Interviewer: The surface this antibody Fv covers is a patch of helices and a connecting loop on a helix-turn-helix DNA binding domain protein.

The target is: MTIIDRMIANRQKRAATTAELDAELASLVYEAMTVHGITWHDIGRALKLSKQRVYQLRAAGDPNRQ

The starting design is: VH: QVQLQQSGPRLVRPSQTLSLTCAISGDSITSAGMAWSWIRQSPSRGLEWLGRTLFGSKWINDYAVSVKSRITVNPDTSRNQFTLQLNSVTPEDTALYYCARADGMLLVFDIWGQGTLVTVSS VL: QSALTQPASVSGSPGQSITISCTGTSQNIGDDNSVSWYQQHPDKAPKVLLYEVSKRASGVSSRFSGSKSGNTASLTISGLQAEDQADYHCSSYIDNGRFVFGGGTKLTVL

The two are predicted to dock like this:
Amino acid sequence: MTIIDRMIANRQKRAATTAELDAELASLVYEAMTVHGITWHDIGRALKLSKQRVYQLRAAGDPNRQ
Amino acid sequence: QVQLQQSGPRLVRPSQTLSLTCAISGDSITSAGMAWSWIRQSPSRGLEWLGRTLFGSKWINDYAVSVKSRITVNPDTSRNQFTLQLNSVTPEDTALYYCARADGMLLVFDIWGQGTLVTVSS
Amino acid sequence: QSALTQPASVSGSPGQSITISCTGTSQNIGDDNSVSWYQQHPDKAPKVLLYEVSKRASGVSSRFSGSKSGNTASLTISGLQAEDQADYHCSSYIDNGRFVFGGGTKLTVL
Repeated sequence: MTIIDRMIANRQKRAATTAELDAELASLVYEAMTVHGITWHDIGRALKLSKQRVYQLRAAGDPNRQ
Repeated sequence: QVQLQQSGPRLVRPSQTLSLTCAISGDSITSAGMAWSWIRQSPSRGLEWLGRTLFGSKWINDYAVSVKSRITVNPDTSRNQFTLQLNSVTPEDTALYYCARADGMLLVFDIWGQGTLVTVSS
Repeated sequence: QSALTQPASVSGSPGQSITISCTGTSQNIGDDNSVSWYQQHPDKAPKVLLYEVSKRASGVSSRFSGSKSGNTASLTISGLQAEDQADYHCSSYIDNGRFVFGGGTKLTVL
């Protein structure tokens, strides 16, 4: 494996890890709002996110989403 | 149209339990994003949020610290209604009691019952 | 007593503008708190006027406007009319479904 191949693998691992964390966050937002009664405002304050972004994450975290 | 209709006794003796019922029409008590709340009003304290029930994957209850040891809010899905029970009342619990729907998207109480004036007196 | 401080009463003449203040702390009216306003006529339940500081509820006249600066929210009623004579309540969302209210302001239209 060349040093360039190792650099490419590193960037691919970062992208995959980022995608996993993004999916986890969306799932956590969905659970917080639908199971625990947490409001978009509580989440927005904690994560410094807008109302719109919180609802986008909720939609992405819906297990019934296509 | 969503409406909240209150019922219950208007006179309660000190140390007894205040019980009120709120019937929901035009909406379901399990509607997503809605919380079913009790708020009271007195001249000395104004409006005061007491607590709520809402349906997530199970029923969730939250209560104001000032009454937490004495309050229960119970949903009844079969009758599409919810109740307030406030134990061990004193004259300081004399107030106009409202049930209200809290809209979780707008963070307001958008639908209110007609109010029930409850007097706690010997 | 009330978590939020409002003047006990305000008055104005028809056609004037009046402002009702609602003052809290950084914990209940801070940069990110959602403030709402309710109108209550005698013997009636409160009715929402404003939410999220300045947004009008459906059917509410543009004569009603809201703002927030520091730890104070304000409701302004322009073009004051006799029907505006009522009690006005501010409210702030805190967290976990919990709300606090002001003590209320009685508006008299002279």

What does that surface offer?

Designer: Target T34, V35 and H36 lead into a loop carrying G37 and T39. Beyond it lie helical W40, H41, D42, R45, K51 and Y55, mixing rings with charges. Numbering is sequential along each chain, and binder residues are marked VH or VL. Every structure, gain, loss and tie here is computed rather than measured.

Interviewer: VL D32, in CDR-L1, has a salt bridge to target R45 and a backbone hydrogen bond with H41. Is D32S a gain or a loss?

Designer: A predicted gain, so it enters the baseline. Serine only grazes those residues. Perhaps the bridge doesn't repay the cost of stripping water from an acid here.

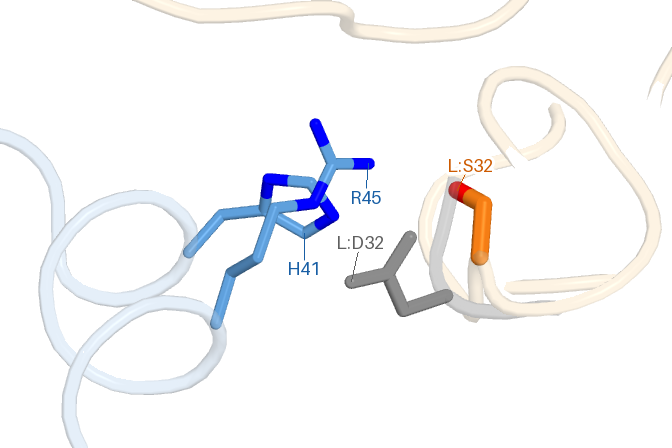
VL D32S beside target H41 and R45, with the old side chain gray, the new one orange and target residues blue. Dashes in these pictures mark polar contacts in a single prediction; only those that persist from model to model count as bonds in the text.

Interviewer: VH R52, in CDR-H2, brushes target G37. Could R52G tighten the hold?

Designer: No, the modelled hold is far looser, with no reliable placement on the target. Arginine may support the surrounding binder structure in a way glycine cannot.

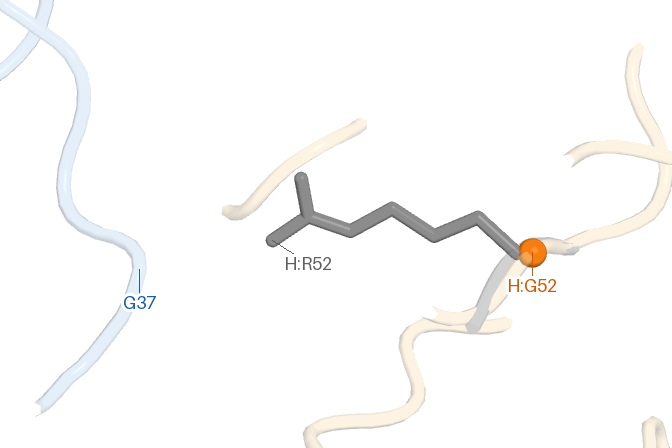
VH R52G laid onto the earlier design's pose, near target G37.

Interviewer: VH L54, in the same loop, also skims target G37. Does L54S make a worse binder than the baseline?

Designer: Yes, far worse in prediction, and no convincing complex emerges. Leucine's nonpolar bulk may help shape the surface that meets the target's loop.

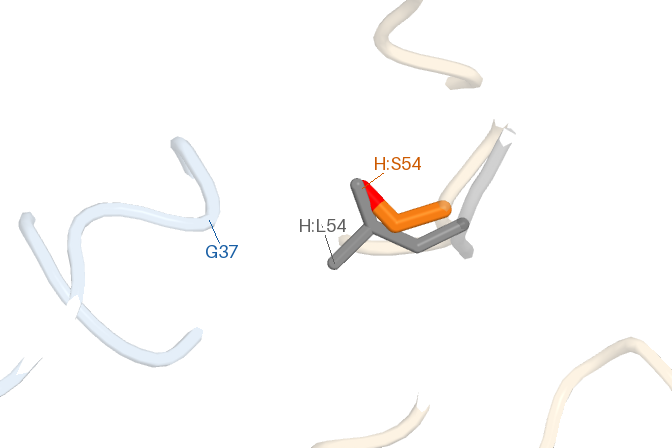
VH L54S near target G37.

Interviewer: VH M105, in CDR-H3, has backbone hydrogen bonds with target W40 and K51 and rests against Y55. Is M105E a gain or a loss?

Designer: A computed gain, and it is carried forward. The contacts are unchanged, so they don't explain it, though an acid may suit the nearby positive charge of target K51.

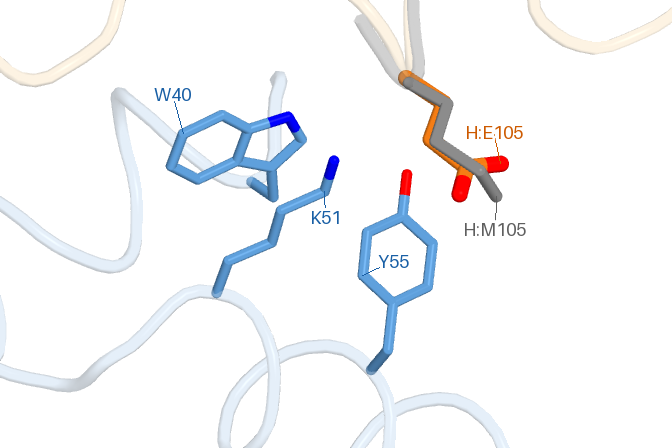
VH M105E with target W40, K51 and Y55.

Interviewer: Next door, VH G104 lightly touches target W40 and Y55. Could G104Q give a tighter hold?

Designer: Yes, a tighter predicted hold, making this mutant the baseline. Glutamine grazes target G37, T39 and W40, while VH L54 now settles against G37. The benefit may come from better seating of CDR-H2.

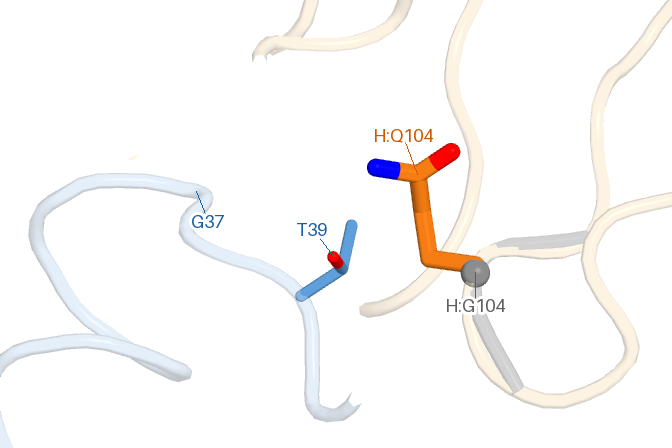
VH G104Q with target G37 and T39.

Interviewer: Given that glutamine's light contacts, is the binder worse after VH Q104I?

Designer: Yes, it is expected to bind far worse. Isoleucine packs against target T39 and VL gains contacts with W40 and H41, but VH L54's packing and VL S34's hydrogen bond to target H41 disappear. Branching near the backbone may shift the fit.

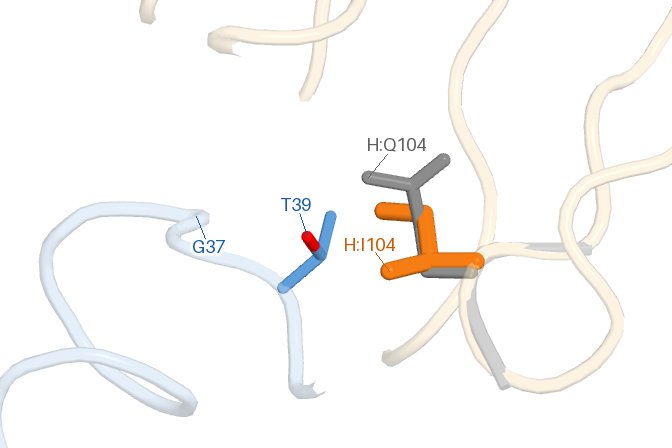
VH Q104I with target G37 and T39.

Interviewer: Back at VH R52, still just brushing target G37, is R52Q a gain or a loss?

Designer: A predicted loss. Glutamine makes no lasting target contact, and VH L54 loses its packing against target G37. With glycine also faring poorly, arginine's length or charge probably helps organize this region.

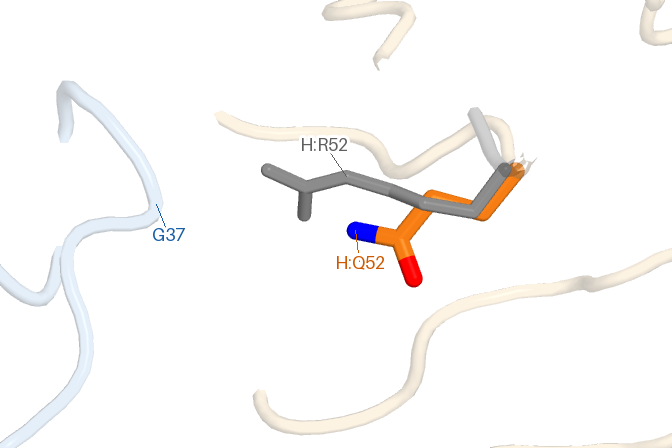
VH R52Q near target G37.

Interviewer: VH G56, in CDR-H2, skims target T34 and V35. Could G56L strengthen the hold?

Designer: No, the computed hold is far looser. Leucine packs against both, but VH L54's packing goes, as do backbone hydrogen bonds from VH S57 to target V35 and VH E105 to target K51. The loop may need glycine's small size or flexibility.

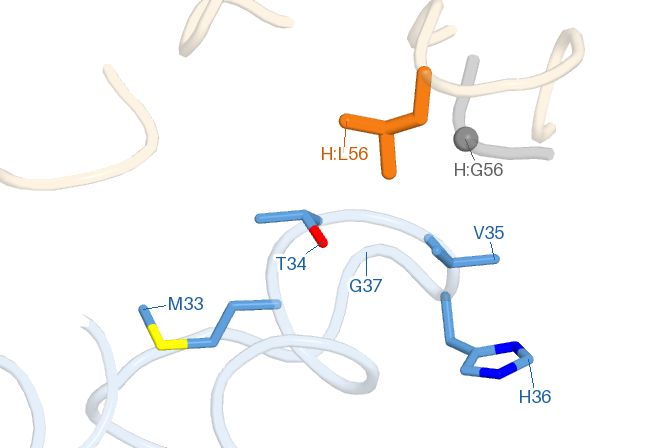
VH G56L with target M33, T34, V35, H36 and G37.

Interviewer: VL E52, in CDR-L2, lies against target K51 and forms a salt bridge with it. Is the E52D mutant a worse binder?

Designer: Yes, far worse as modelled. Aspartate has no stable target contact, and VL S34 loses its bond to target H41. The charge is the same, but one carbon less apparently leaves it out of reach.

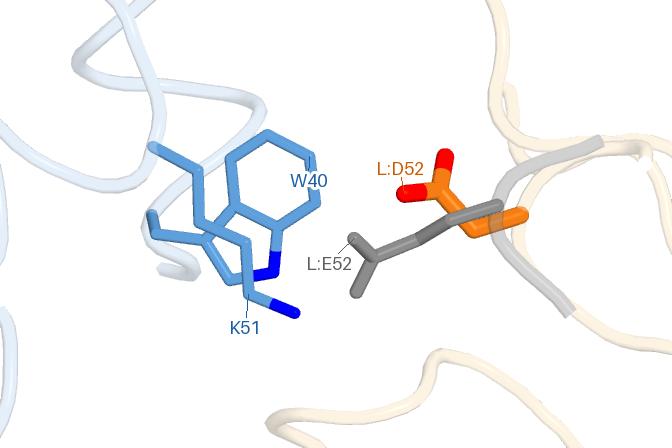
VL E52D with target W40 and K51.

Interviewer: VL S34, in CDR-L1, makes that hydrogen bond to target H41. Is S34W a gain or a loss?

Designer: A large predicted loss, with no trustworthy binding arrangement. Tryptophan removes the hydroxyl and probably crowds a space suited to serine.

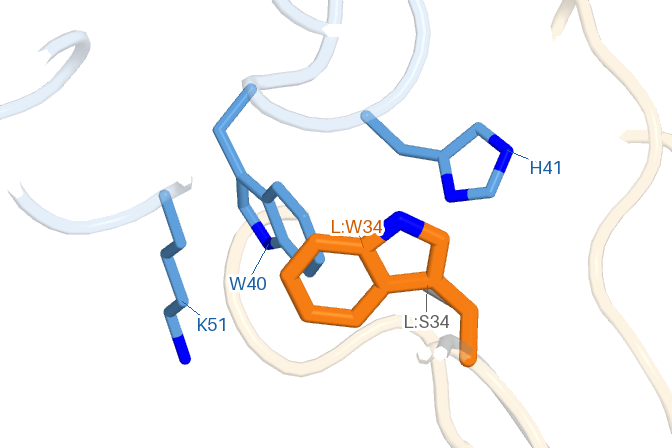
VL S34W laid onto the earlier design's pose, with target W40, H41 and K51.

Interviewer: Could VL E52Q, swapping the acid that pairs with target K51 for an amide, tighten the hold?

Designer: No, a far looser hold is expected. Glutamine only brushes target W40 and K51. VH E105 trades its backbone bond with that lysine for packing and a salt bridge, and VL I94 gains a backbone bond with target R45. Length without charge seems insufficient.

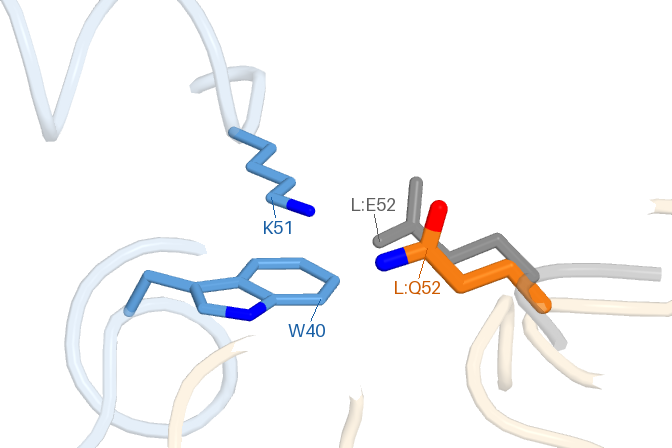
VL E52Q with target W40 and K51.

Interviewer: Is the binder worse when VL E52T replaces that same partner of target K51?

Designer: Yes, predicted binding is far worse. Threonine keeps no consistent target contact. VH S57 and VH E105 gain some packing, but the latter loses its backbone bond with target K51. Threonine likely lacks both the reach and the charge required.

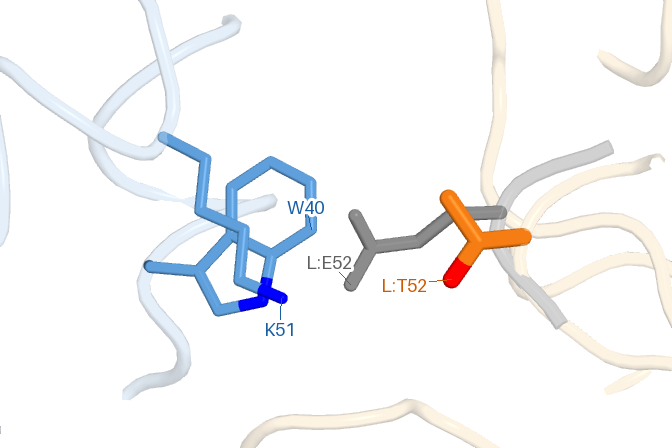
VL E52T with target W40 and K51.

Interviewer: And VL E52N at that salt bridge: gain or loss?

Designer: A large computed loss. Asparagine, short and neutral, fails to engage the target steadily. Together these swaps suggest that glutamate's length and charge are both needed.

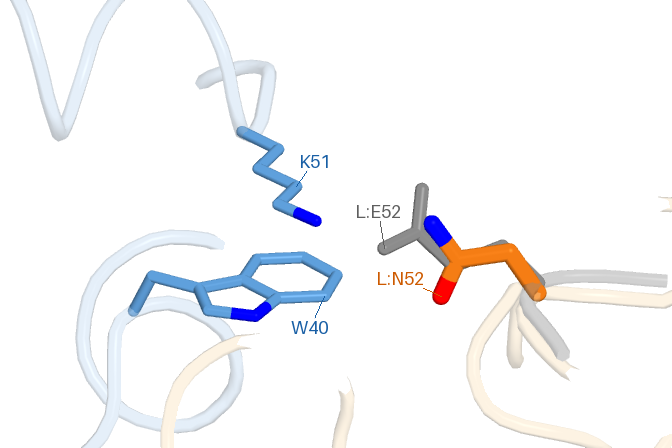
VL E52N with target W40 and K51.

Interviewer: VH L107, in CDR-H3, nestles against target T39, W40 and H41. Could L107R give a firmer hold?

Designer: No, the predicted hold is far looser, and the binder's placement becomes uncertain. A long, charged side chain is probably hard to bury against those rings.

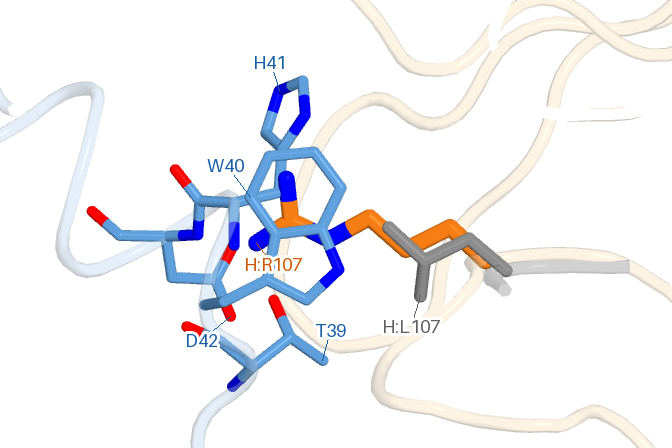
VH L107R laid onto the earlier design's pose, with target T39, W40, H41 and D42.

Interviewer: VL S32 grazes target H41 and R45. Is S32E worse than the baseline?

Designer: Yes, it is modelled to bind worse. Glutamate gains salt bridges to target R45 and K48 and a backbone bond with H41, but hydrogen bonds from VL Q27 to target R45 and VL S34 to target H41 vanish. Both acids trail serine here, so their bridges may cost more than they return.

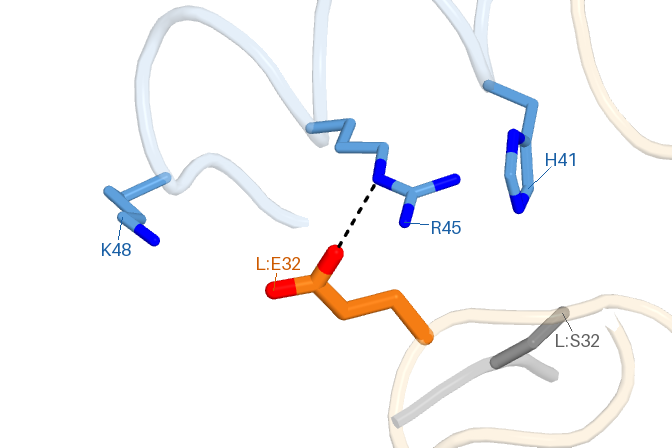
VL S32E with target H41, R45 and K48.

Interviewer: VH S57, in CDR-H2, hydrogen bonds with target V35, backbone to backbone. Is S57A a gain or a loss?

Designer: Seemingly neither; the prediction is a wash, and serine stays. Alanine keeps the bond and adds packing against target V35. A main-chain bond presumably has little need of serine's hydroxyl.

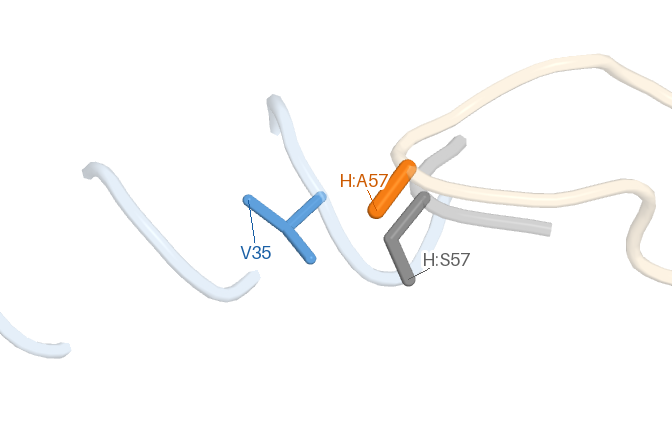
VH S57A beside target V35.

Interviewer: Which design ranks best overall?

Designer: The one carrying VL D32S, VH M105E and VH G104Q. Its predicted binding is far better than the starting design's, with moderate confidence in the modelled interface.

Its sequence is: VH: QVQLQQSGPRLVRPSQTLSLTCAISGDSITSAGMAWSWIRQSPSRGLEWLGRTLFGSKWINDYAVSVKSRITVNPDTSRNQFTLQLNSVTPEDTALYYCARADQELLVFDIWGQGTLVTVSS VL: QSALTQPASVSGSPGQSITISCTGTSQNIGDSNSVSWYQQHPDKAPKVLLYEVSKRASGVSSRFSGSKSGNTASLTISGLQAEDQADYHCSSYIDNGRFVFGGGTKLTVL

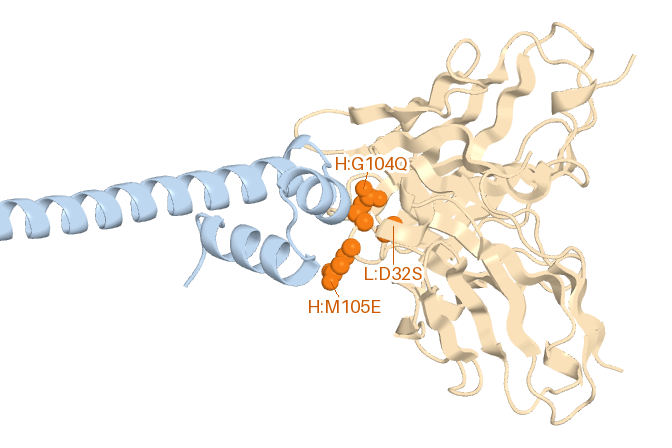
The whole final complex, with the target pale blue, the binder pale orange and side chains that differ from the start as orange spheres.

Interviewer: What does this target want from a binder?

Designer: The predictions favor nonpolar VH L107 against target T39, W40 and H41, small polar VL S34 bonding to H41, and glutamate at VL 52 reaching target K51. VL Y93 also packs and hydrogen bonds at target T39 and D42, and VH I60 meets target H36, though no swap tests either.

Around that core, they favor glutamine at VH 104, glutamate at VH 105 and serine at VL 32. Along target T34 to G37, they favor keeping VH R52, L54 and G56 despite their modest contacts, while VH 57 bonds through its backbone and accepts serine or alanine.

They disfavor bulk at VH 56 or VL 34, arginine at VH 107, isoleucine at VH 104, acids at VL 32, and shortening or neutralizing VL E52. An added contact is a poor guide to predicted binding when existing hydrogen bonds are lost along with it.